Tuning an antibody Fv against a TIGR04076 family protein

The target was a TIGR04076 family protein from the Euryarchaeota, and the sequence used may represent just one domain of it.

Target sequence: MVGFNWSKFNLIFNEMNFMDHILLIYYGGIFLSLKCKITVLKKNLDEELAQEYCQNEVTTCPVFREGQEFITGFEKPEGFCDWAWNDIYKFVAVLLAGGNFSKDIFEGWMKDDKTMITCCTDAIRPVIFKIEKLMVEN

The binder was an antibody Fv made of a heavy (VH) and a light (VL) variable domain.

Starting design: VH: EVQLVQSGAEVKKPGASVKVSCKASGYTFIGYTLHWVRQAPGQGLEWMGRIYANDGYTNYAQKFQGRVTMTRDTSISTAYMELSRLRSDDTAVYYCARNYGKYWGQGTLVTVSS VL: QSVLTQPPSVSEAPRQRVTISCSGSSSKMRSLKIHWYQQLPGKAPKLLIYYNDKRPAGVSDRFSGSKSGTSASLAISGLQSEDEADYYCAAYDVSLKGLVFGGGTKLTVL

The two are predicted to dock like this:
């Protein structure tokens, strides 16, 4: 994502990290928290690259299951792979900080302002994630 | 030690189904792909399909598409191959194998006789 | 029908060297990684060579594999009577999304 201002994200992230658990939306007598839902959409395997570069037969990612869901704030949810979390965290942070991937510098990208589609960085067998903003009752 | 232990021999009539099991031990079952290969008497090896043990995704040889079903039960580290609408030319030894045949089960003879 | 073609039989004297060929179209052979199996009568196949020329632990260095052009070869040196078996080549063909086997070669040690 060329031209994206990461230093501004850092500032927003630091402020929202502390306030994420304190800033509640009061609506109709209900307190709501902003979270993200992460859904495992697809598990891919590039069989040509696997045969060319891997020592043995390779299977799809053994860590995630397609359809698996996680609810998270700024901290890695239990059972989420550390490597994949490191790869996708920046997108989670943007959504939790009130950002989007559909407007302004992302005009024409995502269909709505609640969603991002991304992946882990395993080029041989990438896992595709959907990340969605979610308002959760307390 | 990696082992693949298959269910015992079966005798079936034409039109029936057979389900062969392959119990794995000595490794993390969900980390590997299992292949099913058969061999008719006096004939060569024939690939039937594969299953990813972690997510159950399968790929079948075109010849068996619509007649074969491969499944697994990760709680007991066991893969299954079911072949339906059996006919006499399905008489063969059926093998499970891992890692492109680095490890093989002992084979299961299925005899289809009228 | 096999994408990979092997001679139906080969023979050679004890202590000699034999090669078993495995051929296919040049476009297929360029991308395929060839595996070789030994099958003794009544037994499950045993992997001898994988990925053209790799030998798994426990397999004698009398067995070697190579691939060149439209052909792959299994070589067996110092032939012994216990080497009499059927030998198969195989490869995973990404375009077919499946494993393909050659027709097999019966080795006789005279």
């Amino acid at each position: 994502m060329v031209g994206f201002n990461w230093s501004k994200f850092n500032l927003i992230f630091n402020e929202m990290n502390f306030m994420d658990h304190i800033l509640l939306i009061y609506y109709g007598g209900i307190f709501l928290s902003l979270k993200c839902k992460i859904t495992v959409l697809k598990k891919n395997l590039d069989e040509e690259l696997a045969q060319e570069y891997c020592q043995n037969e390779v299977t799809t990612c053994p860590v995630f299951r397609e359809g698996q869901e996680f609810i998270t704030g700024f901290e890695k949810p239990e059972g989420f792979c550390d490597w994949a979390w490191n790869d996708i965290y920046k997108f989670v942070a943007v959504l939790l900080a009130g950002g989007n991937f559909s407007k302004d510098i992302f005009e024409g990208w995502m269909k709505d302002d609640k969603t991002m589609i991304t992946c882990c960085t395993d080029a041989i067998r990438p896992v595709i994630f959907k990340i969605e903003k979610l308002m959760v009752e307390n | 030690e990696v082992q693949l232990v298959q269910s015992g021999a079966e005798v079936k009539k034409p039109g029936a189904s057979v389900k062969v099991s392959c119990k794995a031990s000595g490794y993390t079952f969900i980390g590997y792909t299992l292949h099913w290969v058969r061999q008719a008497p006096g004939q060569g090896l024939e690939w039937m399909g594969r299953i990813y043990a972690n997510d159950g995704y399968t790929n079948y040889a075109q010849k068996f598409q619509g007649r074969v079903t491969m499944t697994r039960d990760t709680s007991i580290s066991t893969a299954y191959m079911e072949l339906s609408r059996l006919r006499s030319d399905d008489t063969a030894v059926y093998y499970c194998a891992r890692n492109y045949g680095k490890y093989w089960g002992q084979g299961t003879l299925v005899t289809v006789s009228s | 029908q096999s994408v990979l073609t092997q001679p139906p039989s080969v023979s050679e004297a004890p202590r000699q060297r034999v090669t078993i060929s495995c051929s296919g179209s040049s476009s297929k052979m360029r991308s395929l990684k060839i595996h070789w199996y030994q099958q003794l009568p009544g037994k499950a196949p045993k992997l001898l060579i994988y990925y053209n020329d790799k030998r798994p632990a426990g397999v004698s260095d009398r067995f070697s594999g190579s691939k060149s052009g439209t052909s792959a070869s299994l070589a067996i040196s110092g032939l012994q009577s216990e080497d009499e078996a059927d030998y198969y080549c195989a490869a995973y063909d990404v375009s077919l999304k499946g494993l393909v086997f050659g027709g097999g070669t019966k080795l006789t040690v005279l």

The site combined a helical, acidic patch of the target (Glu47, Glu48, Gln51 and Glu52) with the loop from Cys54 to Pro62, flanked by Lys43 on a strand and Glu66 in a loop. Residues are numbered sequentially along each chain, not by an antibody scheme, and binder residues are marked VH or VL. Nothing was measured experimentally: all structures and binding effects are computational predictions. Each round was built on, and compared with, the best design so far, called the parent.

1. The first replacement was VH Y100S, in CDR-H3. The tyrosine had packed against target Glu57 and hydrogen-bonded to it through its own backbone. A large loss was predicted, and the starting design remained the parent. The variant could not be placed on the target with confidence. Serine retains the backbone groups, so the missing ring was the likely cause, whether it served mainly to cover Glu57 or to hold the loop in shape.

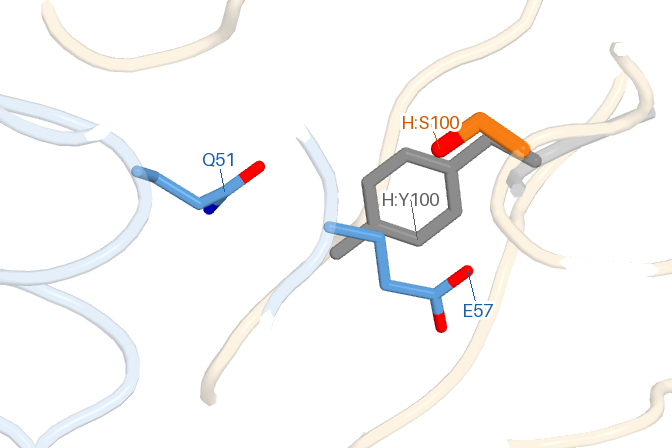
VH Y100S is overlaid on the parent's pose near target Gln51 and Glu57, with the old side chain gray, the new one orange and target residues blue. Each close-up shows one of several predicted models, with close polar atoms joined by dashes; the text goes by what most predictions agree on, which may be fewer bonds.

2. This round combined VH Y52F, N54D and Y100R. In CDR-H2, VH Tyr52 had rested on target Thr60, while VH Asn54 had hydrogen-bonded to Thr60 and the backbone of Thr60 and Cys61, and packed on Pro62. VH Tyr100 had lain against Glu57. Predicted affinity fell steeply, and the set was dropped. No reliable binding arrangement emerged. Arginine might seem a natural partner for a glutamate, but it did not rescue this combination. Losing VH Tyr100 could have been enough, although the CDR-H2 replacements may have contributed.

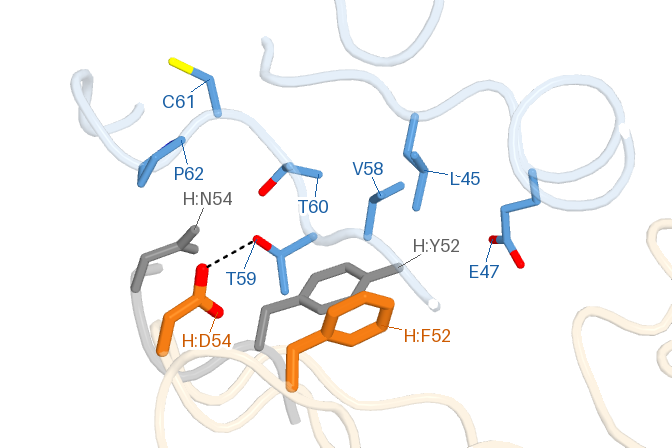
VH N54D and Y52F are shown with target Glu47 and the stretch from Val58 to Pro62.

3. Next came VH Y32N and N54S. VH Tyr32, in CDR-H1, had only grazed target Thr59, whereas VH Asn54 had engaged Thr60, Cys61 and Pro62. The pair was predicted to be neutral, leaving the parent unchanged. VH Asn32 brushed Glu57 and Thr59, and VH Ser54 hydrogen-bonded to Thr59 and Thr60. Elsewhere, VH Asn99 gained contacts with Asn56 and the Glu57 backbone, while VH Thr33 lost its hydrogen bond to Thr59. One set of polar contacts seemed to have been traded for another of similar value.

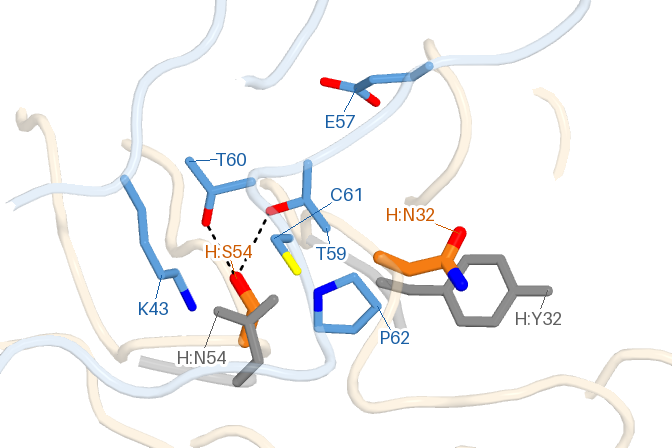
VH N54S and Y32N appear beside target Glu57, Thr59, Thr60, Cys61 and Pro62.

4. VH Y100A was paired with VL Y51R. The VH tyrosine had covered target Glu57, and the VL tyrosine, in CDR-L2, had packed on Gln55 and Asn56. Together they were predicted to be severely damaging and were not kept. The modelled complex was too uncertain to yield contacts. Removing both rings plausibly left this part of the target loop unsupported, but the effect of VL Arg51 could not be separated from that of VH Ala100.

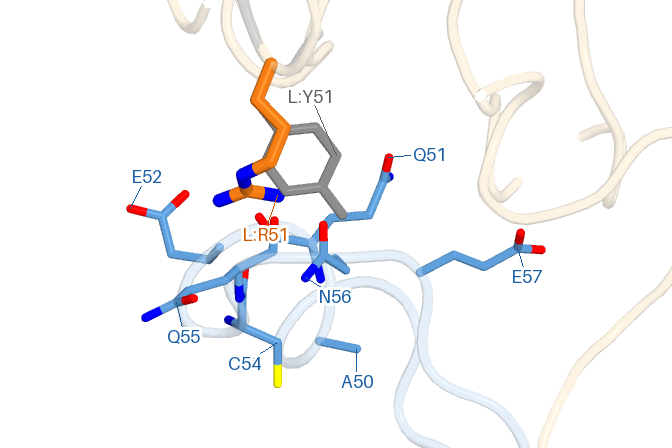
VL Y51R is overlaid on the parent's pose, with target residues including Gln51, Glu52, Gln55 and Asn56.

5. The replacements here were VH Y52T and VL Y92A. VH Tyr52 had touched target Thr60. VL Tyr92, in CDR-L3, had packed on Glu47 and Gln51, hydrogen-bonding to Glu47 and, through its backbone, to Gln51. The combination was expected to hurt binding badly, so the parent stood. No dependable placement was found. Alanine can supply neither the broad surface nor the hydroxyl of tyrosine, which made lost support on the helix a reasonable explanation, though neither replacement was tested alone.

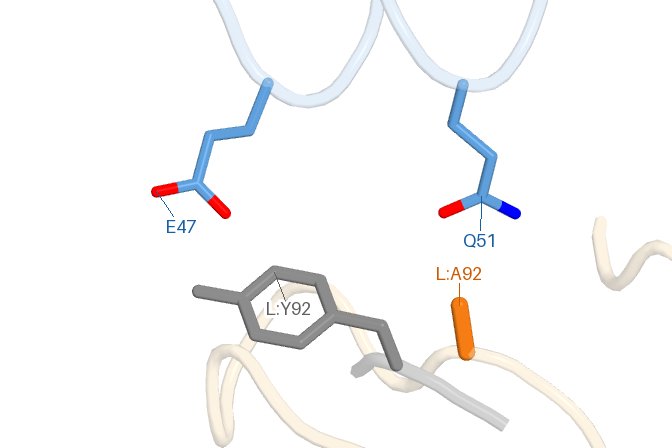
VL Y92A is shown against target Glu47 and Gln51.

6. VH N99D changed a CDR-H3 residue whose backbone had hydrogen-bonded to target Glu57. Predicted affinity rose, and this variant became the parent. VH Asp99 packed on Asn56 and hydrogen-bonded to the Glu57 backbone, while VH Asn54 lost its bond to the Cys61 backbone. The new carboxylate lay close to the like charge of Glu57, normally a liability. Carboxylates are good acceptors for backbone NH groups, however, and that interaction may have outweighed the repulsion.

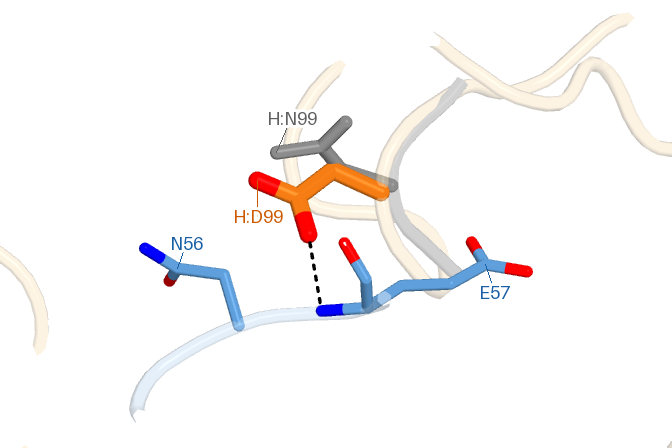
VH N99D is shown with target Asn56 and Glu57.

7. VH Y100H and VL Y92F were tried together, replacing the tyrosines that had met target Glu57 and the Glu47/Gln51 pair, respectively. The change was predicted to be strongly deleterious and was discarded. The variant's position on the target was unresolved. Both new side chains were aromatic, so rings alone evidently did not suffice. Histidine is smaller and more polar than tyrosine, and phenylalanine lacks a hydroxyl to offer Glu47; either difference could have mattered.

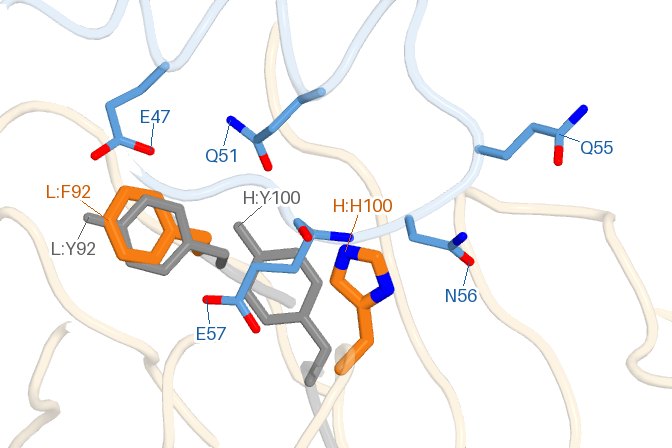
VL Y92F and VH Y100H are drawn with target Glu47, Gln51, Gln55, Asn56 and Glu57.

8. This round introduced VH T33I, VH Y52L and VL S31K. VH Thr33 had packed on target Glu57 and hydrogen-bonded to Thr59, VH Tyr52 had packed on Thr60, and VL Ser31 had made no lasting contact. The set was predicted to be advantageous, and all three were carried forward. VH Ile33 packed on both Glu57 and Thr59, VH Leu52 still met Thr60, and VH Asn54 regained its bond to the Cys61 backbone. VL Lys31 made no persistent contact either. Aliphatic side chains may suit the methyl groups of these target threonines, although no single replacement could be credited. VH Tyr52 was evidently dispensable here, pointing suspicion in round 5 toward VL Y92A without settling it.

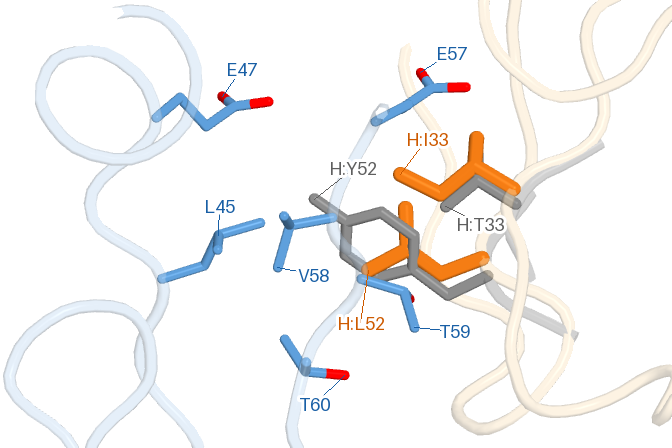
VH T33I and Y52L are shown near target Glu47, Glu57, Val58, Thr59 and Thr60.

9. VH N54P was combined with the framework replacement VL Y50H. VH Asn54 had hydrogen-bonded to target Thr60 and the backbone of Thr60 and Cys61, while VL Tyr50 had just skimmed Gln55. The result was a predicted gain, and both entered the parent. VH Pro54 packed on Thr59, VH Leu52 no longer packed on Thr60, and VL His50 had no stable target contact. With hydrogen bonds lost, the contacts did not readily explain the gain. Proline may have stiffened CDR-H2 in a useful shape, but its share was not isolated.

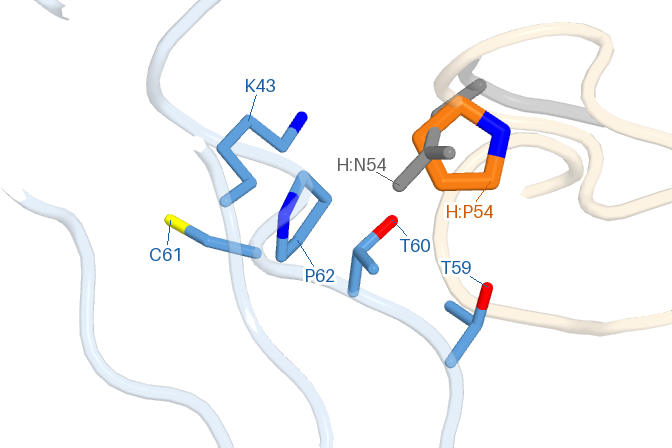
VH N54P is shown with target Lys43 and Thr59 to Pro62.

10. The next set was VH P54H, VH D55T and VL Y51N. VH Pro54 had packed on target Thr59, VH Asp55 had formed a salt bridge with Lys43 and a hydrogen bond with Thr60, and VL Tyr51 had packed on Gln55. Predicted affinity dropped sharply, and none was retained. VH His54 hydrogen-bonded to Lys43 and the backbone of Cys61 and Pro62, and packed on Pro62. However, VH Thr55 and VL Asn51 scarcely reached the old partners, VH Ile30 stopped packing on Pro62, and VL Tyr92 stopped packing on Gln51. The new hydrogen bonds apparently could not repay the lost charge pair and packing.

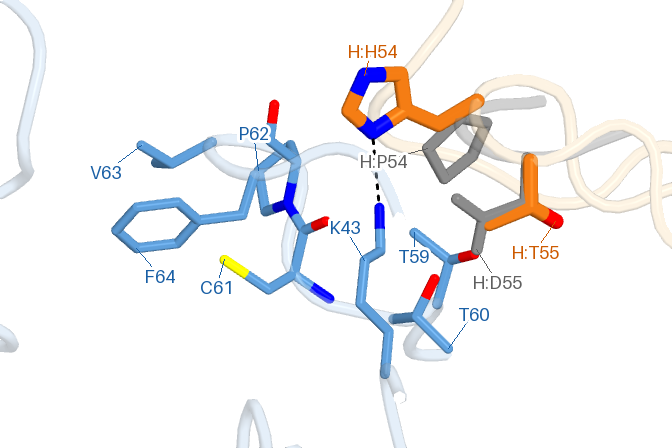
VH P54H and D55T are shown with target Lys43 and Thr59 to Phe64.

11. VH Y32H replaced a tyrosine that had lightly touched target Glu57 and Thr59. It was predicted to be tolerated, without benefit, and the parent was kept. The histidine only grazed Thr59. As in round 3, this position seemed too peripheral for its side chain to matter much.

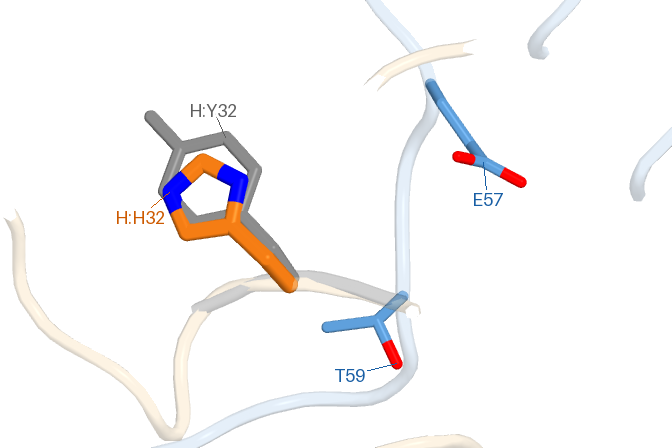
VH Y32H is drawn beside target Glu57 and Thr59.

12. VH D99Y replaced the aspartate that had packed on target Asn56 and made hydrogen bonds with Glu57 involving the backbone of each residue. This was expected to hurt, so the aspartate stayed. VH Tyr99 still packed on Asn56 but lost the bonds to Glu57. Together with round 6, this suggested that the position rewarded a compact hydrogen-bond acceptor more than added bulk.

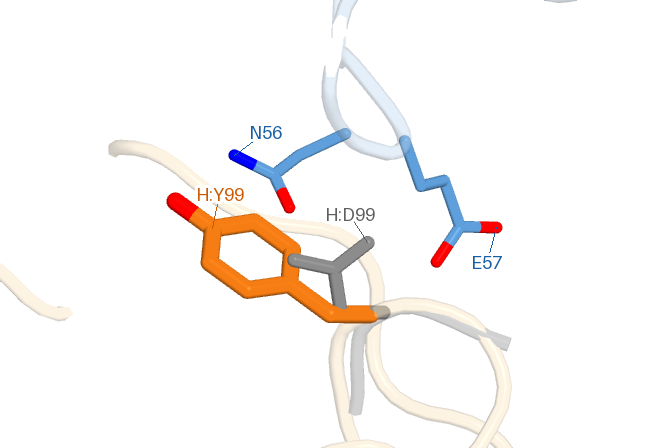
VH D99Y appears next to target Asn56 and Glu57.

13. VH Y57I altered a CDR-H2 tyrosine that, in the parent, had packed on target Glu66 and hydrogen-bonded to it. Predicted affinity was essentially unchanged, and the replacement was not adopted. The isoleucine made no lasting target contact. The Glu66 interaction therefore seemed to contribute little, perhaps because water competes well for hydrogen bonds at an interface's edge.

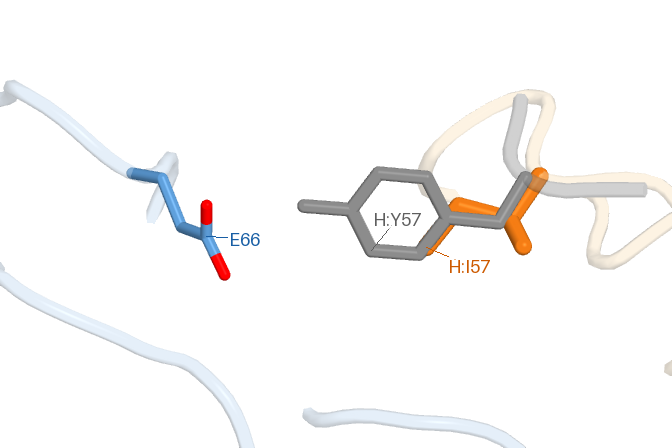
VH Y57I is shown with target Glu66.

14. VH L34I changed a CDR-H1 residue that had no regular contact with the target. The predicted effect was neutral, and the parent stayed as it was. The isoleucine did not engage the target either, as might be expected for a conservative swap away from the interface.

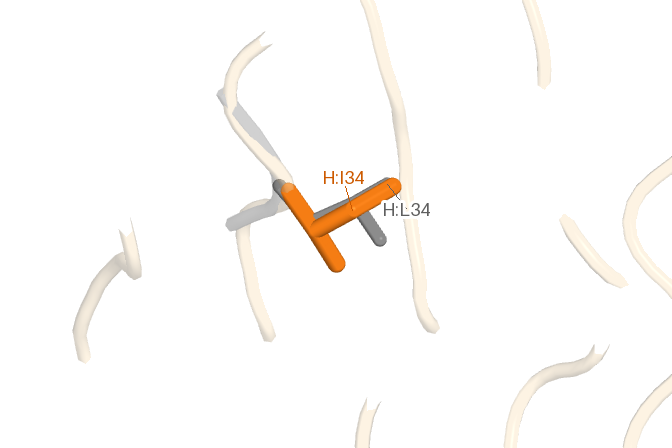
VH L34I is shown with no target residue close enough to draw.

The best design overall came from round 9 and carried VH T33I, Y52L, N54P and N99D with VL S31K and Y50H. Its predicted binding was far better than that of the start, although the modelled interface was only moderately confident.

Final design: VH: EVQLVQSGAEVKKPGASVKVSCKASGYTFIGYILHWVRQAPGQGLEWMGRILAPDGYTNYAQKFQGRVTMTRDTSISTAYMELSRLRSDDTAVYYCARDYGKYWGQGTLVTVSS VL: QSVLTQPPSVSEAPRQRVTISCSGSSSKMRKLKIHWYQQLPGKAPKLLIHYNDKRPAGVSDRFSGSKSGTSASLAISGLQSEDEADYYCAAYDVSLKGLVFGGGTKLTVL

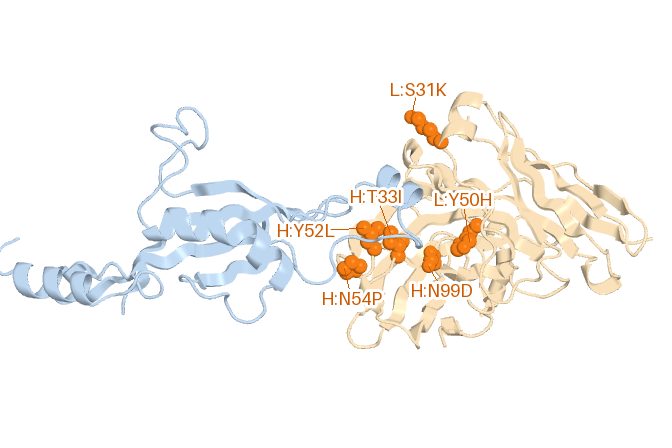
The whole final complex is shown with the target pale blue, the binder pale orange and side chains that differ from the start as orange spheres.

The predictions favored a binder that gripped both the target's loop and its helix. Around target Asn56 and Glu57, single replacements supported tyrosine at VH 100 and aspartate at VH 99, with VH His35, never varied, also bonding to Glu57. Along Thr59, they favored nonpolar VH Ile33 and Pro54, though only as parts of combinations. Combined replacements likewise argued for keeping an acid at VH 55 opposite Lys43, tyrosine at VL 51 on Gln55, and tyrosine at VL 92 on Glu47 and Gln51. On the helix, VH Arg50 and VL Lys33 paired with Glu47 and Glu52, and VL Val94 packed on Glu47 and Glu48, all untested. VH 32, 34 and 57 offered some freedom. The predictions discouraged replacing VH Tyr100, putting a bulky ring at VH 99, and giving up the Lys43 salt bridge and tyrosine packing for extra hydrogen bonds.